Shaping a minibinder against a bacterial Aha1-like domain

Our target was the Activator of Hsp90 ATPase homologue 1/2-like C-terminal domain-containing protein from Alphaproteobacteria, possibly just one domain of it.

The target sequence: MSDLQLKRVFPVSPEKLFAWVTTPDKLLKWWGPEGVHIPEHNLNLSRTGPWYSIMQNRDGQRFHVSGQVTHVDGPISVGFTWAWHDEVGTRGAESHVTFTIAATEDGAMLLIDHRDLDGSDTAARHEQGWTSTLRKLEAQLAELT

The starting binder, a helical protein of 79 residues: QSSKKDRAFARFLARKFLKKIKKGEKPSFKEFSKVLKEARKYLSGKDLKEFKKYLRKNLKKYLKDDPEDRAYFFFAIAQ

Backbone model:
């Protein structure tokens, strides 16, 4: 099993960053890699329970990811499980994501910890996906300040 | 427009990668990302669109058993 970690600092309070990474209307502005939109979902990381999203890329292809929100400790952390589904709907290998927020001198830092990934190539895939996704979040929060 | 030589080179990189998978190697996302990066240096516009179509068609059956591979490989192609 492999883990990945990504850190980004944002020029907003910890409470604002937490809202942007957990509430449905804010999540939908940045969820998914660049070029992806979310035609179907029940995405909500602000409470424990199931979540899913259908990610549609620029080629019109759809990919299903789902999980369970396992803890919410605002404004500090949220944890959830993560697994992709195949074309016939079978849920694949499960991994675990934790968002952790810490105050910084000029804003707040988001740590994404994605663990239980099967090998370094799997970690590289998810790292590229999160890096692209985080550019969207960076753009959203930069416009607020 | 990409040149005929550029299109041939990009196709060669893709075939080299695909040949490994056809022989039974597990698809490597790190290697595939390098193929895409190199191909984007030489292709643009319609030629890049056709190259992406070639990749999607040739990878579909080899990725069907791994939904993470399917998602991320196709995200990378669509970028």
């Amino acid at each position: 099993m492999s883990d990945l970690q990504l850190k980004r600092v944002f020029p907003v309070s910890p409470e604002k960053l937490f809202a942007w990474v957990t509430t449905p209307d804010k999540l939908l502005k940045w969820w998914g890699p660049e070029g992806v939109h979310i035609p179907e979902h029940n995405l909500n990381l602000s409470r424990t329970g199931p979540w899913y999203s259908i990610m549609q890329n620029r080629d019109g292809q759809r990919f299903h990811v789902s999980g369970q929100v396992t803890h919410v400790d605002g404004p500090i952390s949220v944890g959830f499980t993560w697994a992709w589904h195949d074309e016939v709907g079978t849920r694949g290998a499960e991994s675990h994501v934790t968002f952790t927020i810490a105050a910084t001198e000029d804003g707040a830092m988001l740590l994404i910890d994605h663990r239980d990934l099967d090998g370094s190539d799997t970690a590289a895939r998810h790292e590229q996906g999160w890096t692209s996704t985080l550019r969207k979040l960076e753009a959203q929060l930069a416009e607020l300040t | 427009q990409s040149s005929k030589k550029d299109r041939a080179f990009a196709r060669f990189l893709a075939r080299k990668f695909l040949k490994k998978i056809k022989k039974g190697e597990k698809p490597s996302f790190k290697e595939f990302s390098k193929v895409l990066k190199e191909a984007r240096k030489y292709l643009s516009g319609k030629d890049l669109k056709e190259f992406k179509k070639y990749l999607r068609k040739n990878l579909k059956k080899y990725l069907k058993d791994d939904p993470e591979d399917r998602a991320y490989f196709f995200f990378a192609i669509a970028q």

The site on the target centred on a largely nonpolar patch formed by Pro33, Val36, Met55, Phe63 and Trp84. Beside it ran a helix bearing Asp121, Arg125, His126 and Gln128, while loops supplied the acidic Asp59 and Glu87. The binder met this surface mainly through its fourth helix.

Every structure here, and every verdict on binding, came from computation rather than measurement. Each design was made from the best one so far, which we will call the reference, and compared with it. Changes always refer to the binder.

Design 1. For the variant with D66S and R70P, predicted binding weakened sharply, and no reliable complex emerged. The binder's loop residue Asp66 had made no lasting contact, but Arg70, in helix 4, had lain against the target's Phe63 and paired with Glu87. Proline cannot form that salt bridge and may have distorted the helix, though the two changes were not separated.

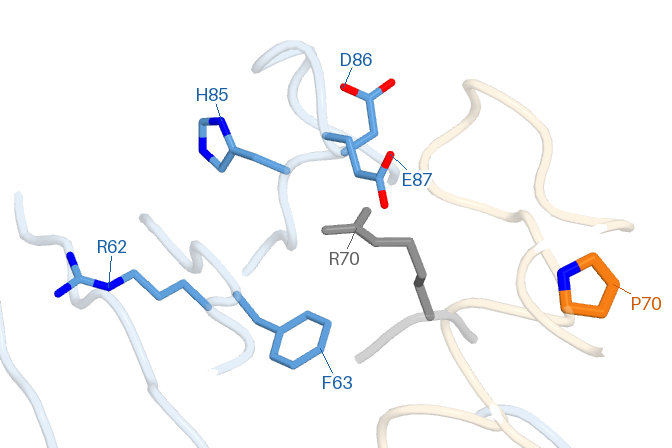
R70P laid onto the earlier pose near the target's Phe63 and Glu87, with the old side chain gray, the new one orange and target residues blue. Each close-up shows one of several predicted models, with close polar atoms joined by dashes; the description keeps to bonds found in a majority of the models.

Design 2. Against the reference, Y72H likely lost on binding. Tyr72, in helix 4, had nestled against the target's Trp84, Arg125 and His126. The smaller histidine gave no trustworthy pose, so there were no new contacts to explain the loss.

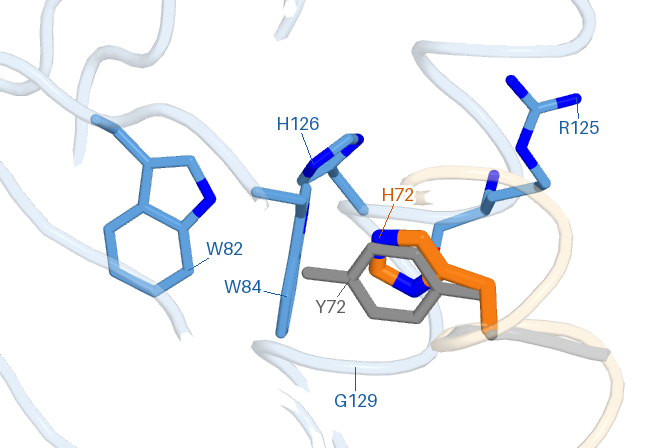
Y72H beside the target's Trp84, Arg125 and His126.

Design 3. D69A was likely an improvement, and became the reference. Asp69, in helix 4, had formed a salt bridge with the target's Arg125, but also sat near the negative Asp121. Alanine simply rested against Arg125. Relief from repulsion, perhaps helped by alanine's preference for helices, apparently outweighed the lost bridge.

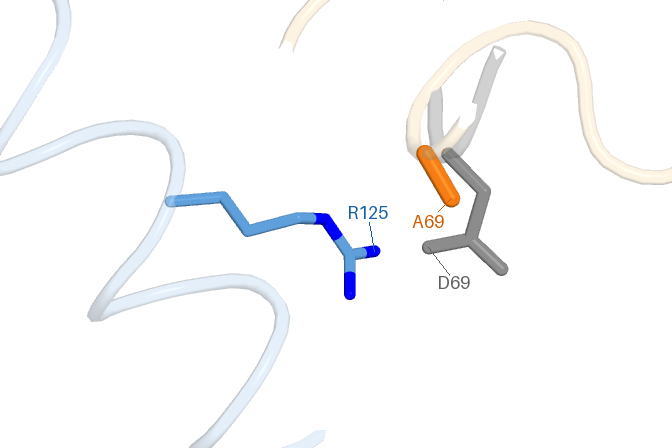
D69A next to the target's Arg125.

Design 4. With Y72H now added to D69A, binding was predicted to improve, and this became the reference. Histidine kept tyrosine's contacts with the target's Trp84, Arg125 and His126 but no longer reached Gly129. Elsewhere, the binder's Glu68 lost a hydrogen bond to His126, and its Arg56 lost close packing with Asp59. These contacts did not explain the gain, but the contrast with design 2 suggested that the effect depended on nearby position 69.

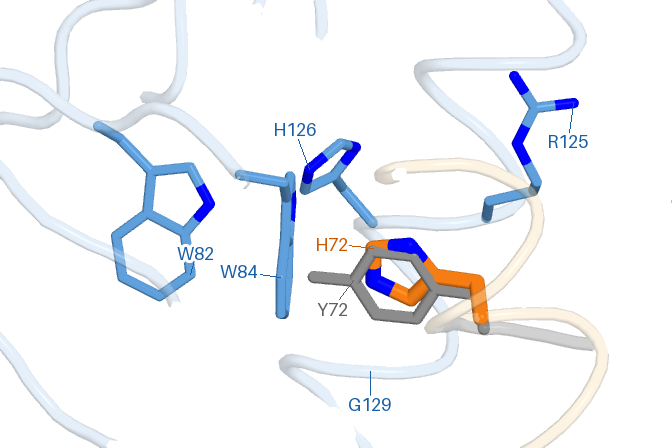
Y72H among the target's Trp84, Arg125, His126 and Gly129.

Design 5. For the F73Q variant, predicted binding fell steeply, leaving no dependable pose. Phe73, in helix 4, had leaned on the target's Arg125. An aromatic ring offers arginine a broad face that glutamine lacks, and it may also have supported the binder's own fold.

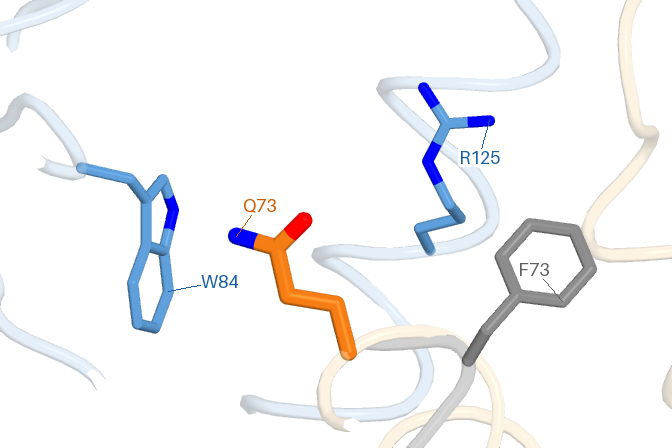
F73Q laid onto the earlier pose near the target's Trp84 and Arg125.

Design 6. K19S likely tied with the reference on binding, and was not kept. Neither lysine nor serine at this helix 1 position touched the target consistently, which probably explained the indifference.

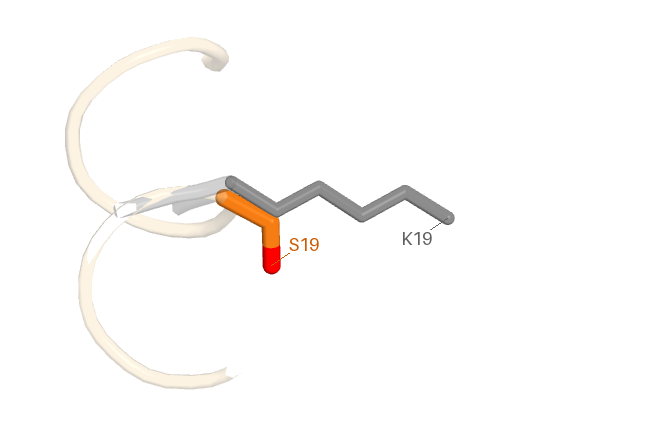
K19S, with no target residue near enough to draw.

Design 7. The pair A76E and A78G, in helix 4, was likely a major setback. Position 76 only grazed the target's Gln128, before and after. Ala78 had rested on the target's Asn57, whereas glycine made backbone hydrogen bonds with Arg58 and Asp59. Other polar links appeared too, but the binder's Pro67, Glu68 and Ala69 lost contact with His85, His126 and Arg125, respectively. The helix may have shifted, trading useful packing for less useful bonds.

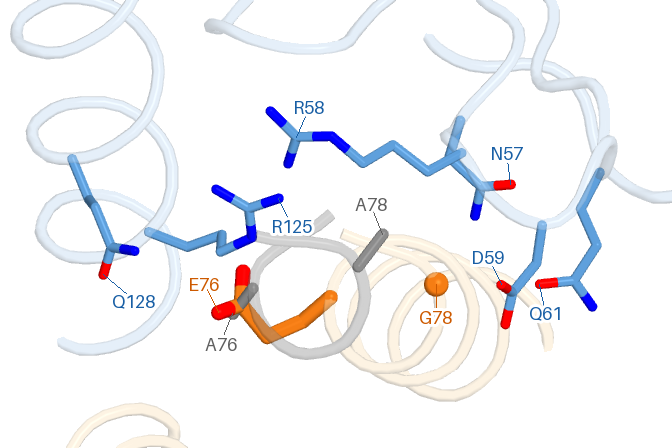
A78G and A76E near the target's Asn57, Arg58, Asp59 and Gln128.

Design 8. With P27L and R70L, binding was expected to stay about level, so the reference stood. The binder's loop residue Pro27 had skimmed the target's Asp121 and Arg125, while Leu27 made a backbone hydrogen bond to Arg125. Leu70 hardly reached the target's Phe63 and gave up the salt bridge to Glu87, but the binder's Lys60 took over that pairing. These gains may have offset the losses, which included Phe29's bond to Asp121 and Ala69's contact with Arg125.

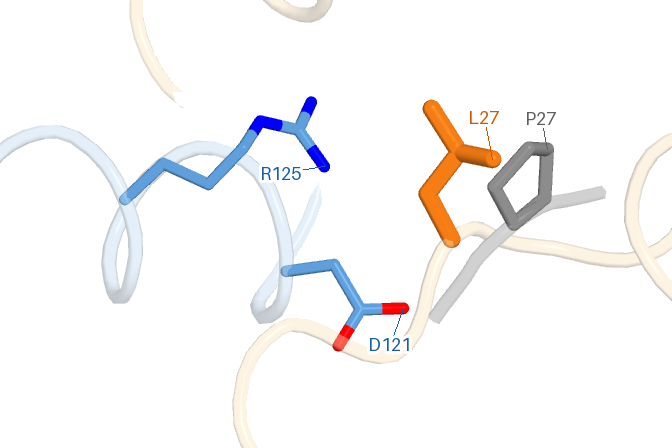
P27L beside the target's Asp121 and Arg125.

Design 9. For the F29Y variant, predicted binding declined. In helix 2, tyrosine preserved phenylalanine's backbone hydrogen bond to the target's Asp121 and its contacts with Arg125 and Gln128, and added Ala124. The binder's Glu68 also reached Thr122, while its Ala69 parted from Arg125. Burying the hydroxyl may have been costly, but the contacts gave no clear answer.

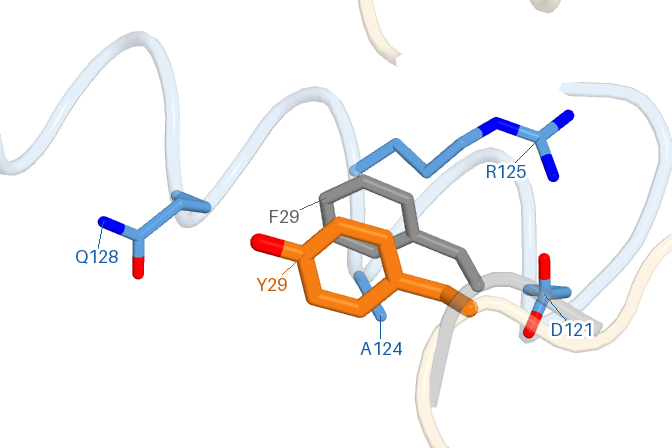
F29Y against the target's Asp121, Ala124, Arg125 and Gln128.

Design 10. Against the reference, E68N likely lost heavily, and no credible pose was found. Glu68, in helix 4, had fitted against the target's Trp84, Arg125 and His126, forming a salt bridge with the arginine. Shorter and uncharged, asparagine presumably supplied neither the reach nor the attraction.

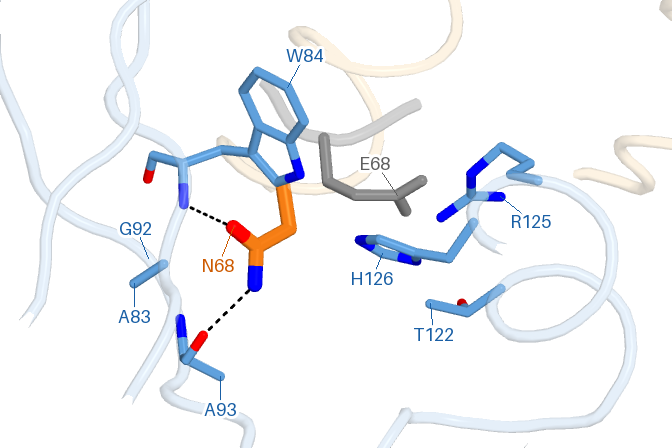
E68N near the target's Trp84, Arg125 and His126.

Design 11. R56F with A69S was likely a setback. In helix 3, Arg56's salt bridge to the target's Asp59 gave way to phenylalanine lying against Gln61. Ser69 stayed against the target's Arg125 and added a hydrogen bond to it. Elsewhere, the binder's Lys30 gained a backbone bond to Asp121, and its Phe75 left Asn57. Either change could have been responsible.

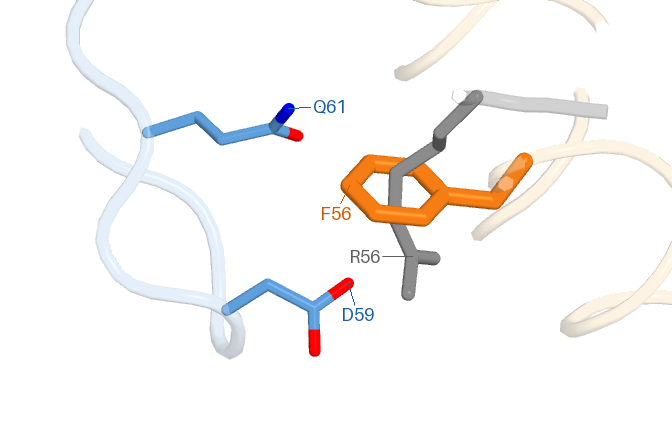
R56F near the target's Asp59 and Gln61.

Design 12. With F29Q and E68Y, binding would probably have been badly compromised, and no convincing complex was modelled. The binder gave up both Phe29's ring against the target's Arg125 and Gln128, and Glu68's salt bridge to Arg125. Design 10 suggested that losing the glutamate could have sufficed.

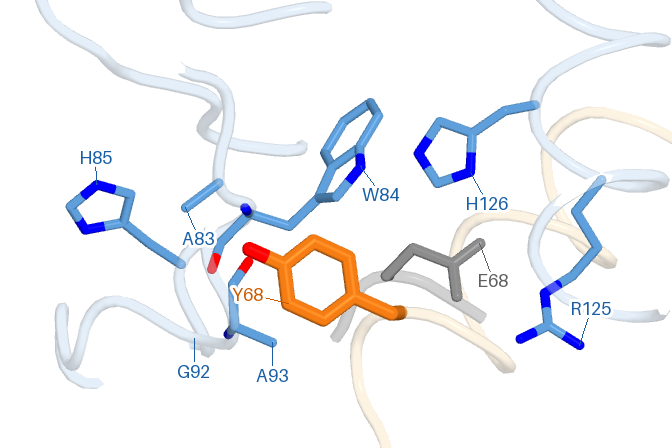
E68Y laid onto the earlier pose near the target's Trp84, Arg125 and His126.

Design 13. For the variant with K22R and F75I, predicted binding grew, and both changes entered the reference. Position 22, in helix 1, had no stable target contact either way. In helix 4, Phe75 had touched the target's Pro33, Val36, Met55, Asn57, Phe63 and Trp84; isoleucine kept only Pro33, Val36 and Phe63. The binder's Phe74 gained a backbone hydrogen bond to Asn57, and its Arg56 settled against Asp59 again. The more compact side chain may have let the helix seat better, although F75I was never tried alone.

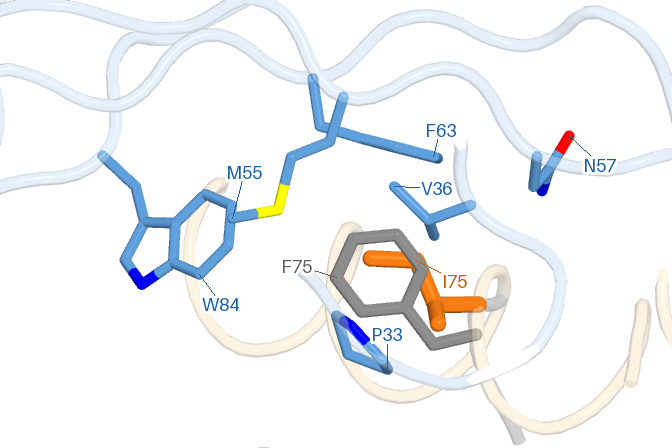
F75I among the target's Pro33, Val36, Met55, Asn57, Phe63 and Trp84.

Design 14. R56N with A76N likely matched the reference on binding, and was not adopted. At binder position 56, the salt bridge to the target's Asp59 gave way to a hydrogen bond with Gln61. Asn76 bonded to the target's Gln128, which alanine had merely brushed, while the binder's Gln79 lost its bond to Ser132. These polar exchanges seemed to balance out.

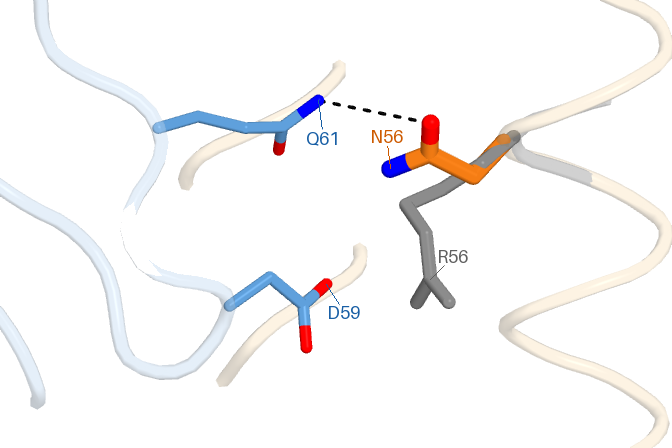
R56N near the target's Asp59 and Gln61.

Design 15. F29M was likely a wash, leaving the reference in place. Methionine covered the target's Ala124, Arg125 and Gln128. Its backbone no longer bonded to Asp121, but that of the binder's Pro27 bonded to Arg125. The binder's Arg56 and Arg70 also lost some packing. A nonpolar side chain apparently sufficed at position 29, even without a ring.

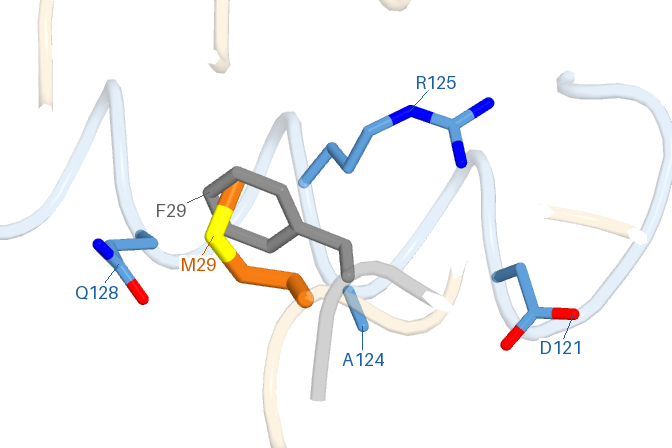
F29M against the target's Asp121, Ala124, Arg125 and Gln128.

Design 16. With P67Y and H72M, binding was predicted to suffer greatly. Both helix 4 positions kept their target partners: His85 and Asp86 for position 67, and Trp84, Arg125 and His126 for position 72. The binder's Arg70 lost its packing against Phe63 and Glu87, but that had also happened in design 15 without evident cost, so the contacts left this drop unexplained.

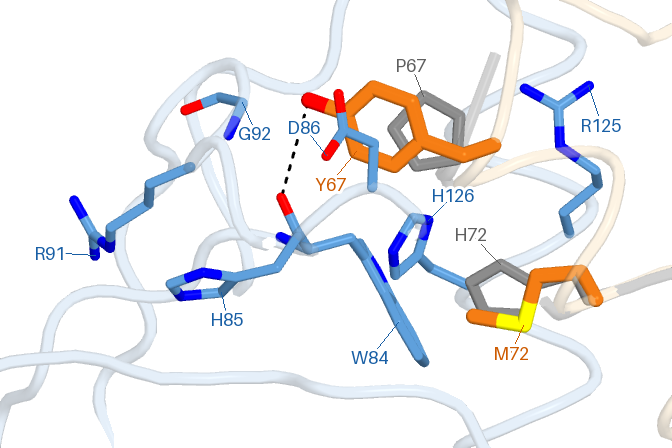
P67Y and H72M near the target's Trp84, His85, Asp86, Arg125 and His126.

Design 17. For the variant with R70K and F74R, predicted binding dropped sharply, with no reliable pose. Lysine retained the charge that had paired Arg70 with the target's Glu87. Arginine, however, put a charge where Phe74 had lain against the target's Gln61 and Phe63. That made F74R the likelier cause, though it was not isolated.

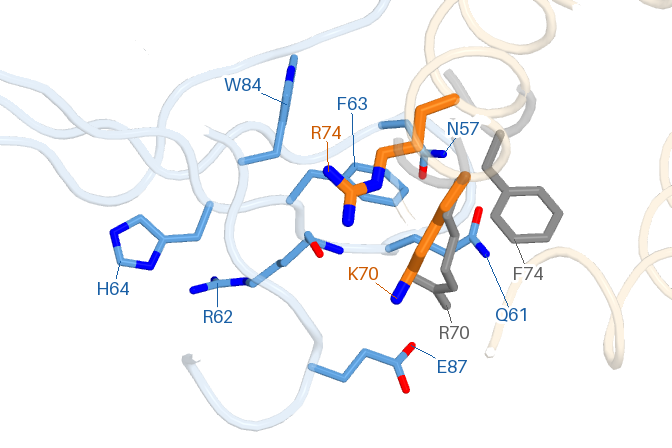
F74R and R70K laid onto the earlier pose near the target's Gln61, Phe63 and Glu87.

The best design overall was design 13, carrying K22R, D69A, Y72H and F75I. It was predicted to bind far better than the start, with a confidently modelled interface.

Its sequence: QSSKKDRAFARFLARKFLKKIRKGEKPSFKEFSKVLKEARKYLSGKDLKEFKKYLRKNLKKYLKDDPEARAHFFIAIAQ

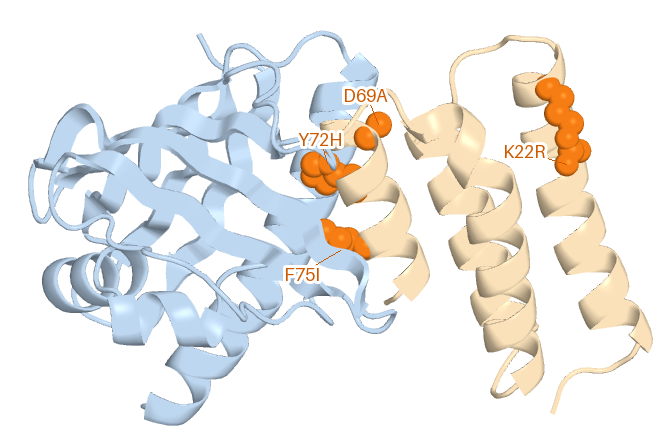
The final complex, with the target pale blue, the binder pale orange and the side chains that differ from the start as orange spheres.

So what did this target want? The predictions favored an interface carried by binder helix 4. Facing the target's Trp84, Arg125 and His126, they favored glutamate at 68, a small, neutral alanine at 69, histidine at 72 once that alanine was present, and phenylalanine at 73. Toward the target's Phe63, the best design placed Ala71, Phe74 and a compact, nonpolar Ile75, with Pro67 against His85 and Asp86. In helix 2, position 29 suited phenylalanine or methionine better than tyrosine. The salt bridges from binder positions 56 and 70 appeared replaceable when other polar contacts formed.

The predictions argued against an acid at 69 near the target's Asp121, and against giving up the charge at 68 or the ring at 73. Less certainly, because they came in pairs, they disfavored proline at 70, arginine at 74, P67Y with H72M, and A76E with A78G. Throughout, extra contacts were no guarantee of better predicted binding.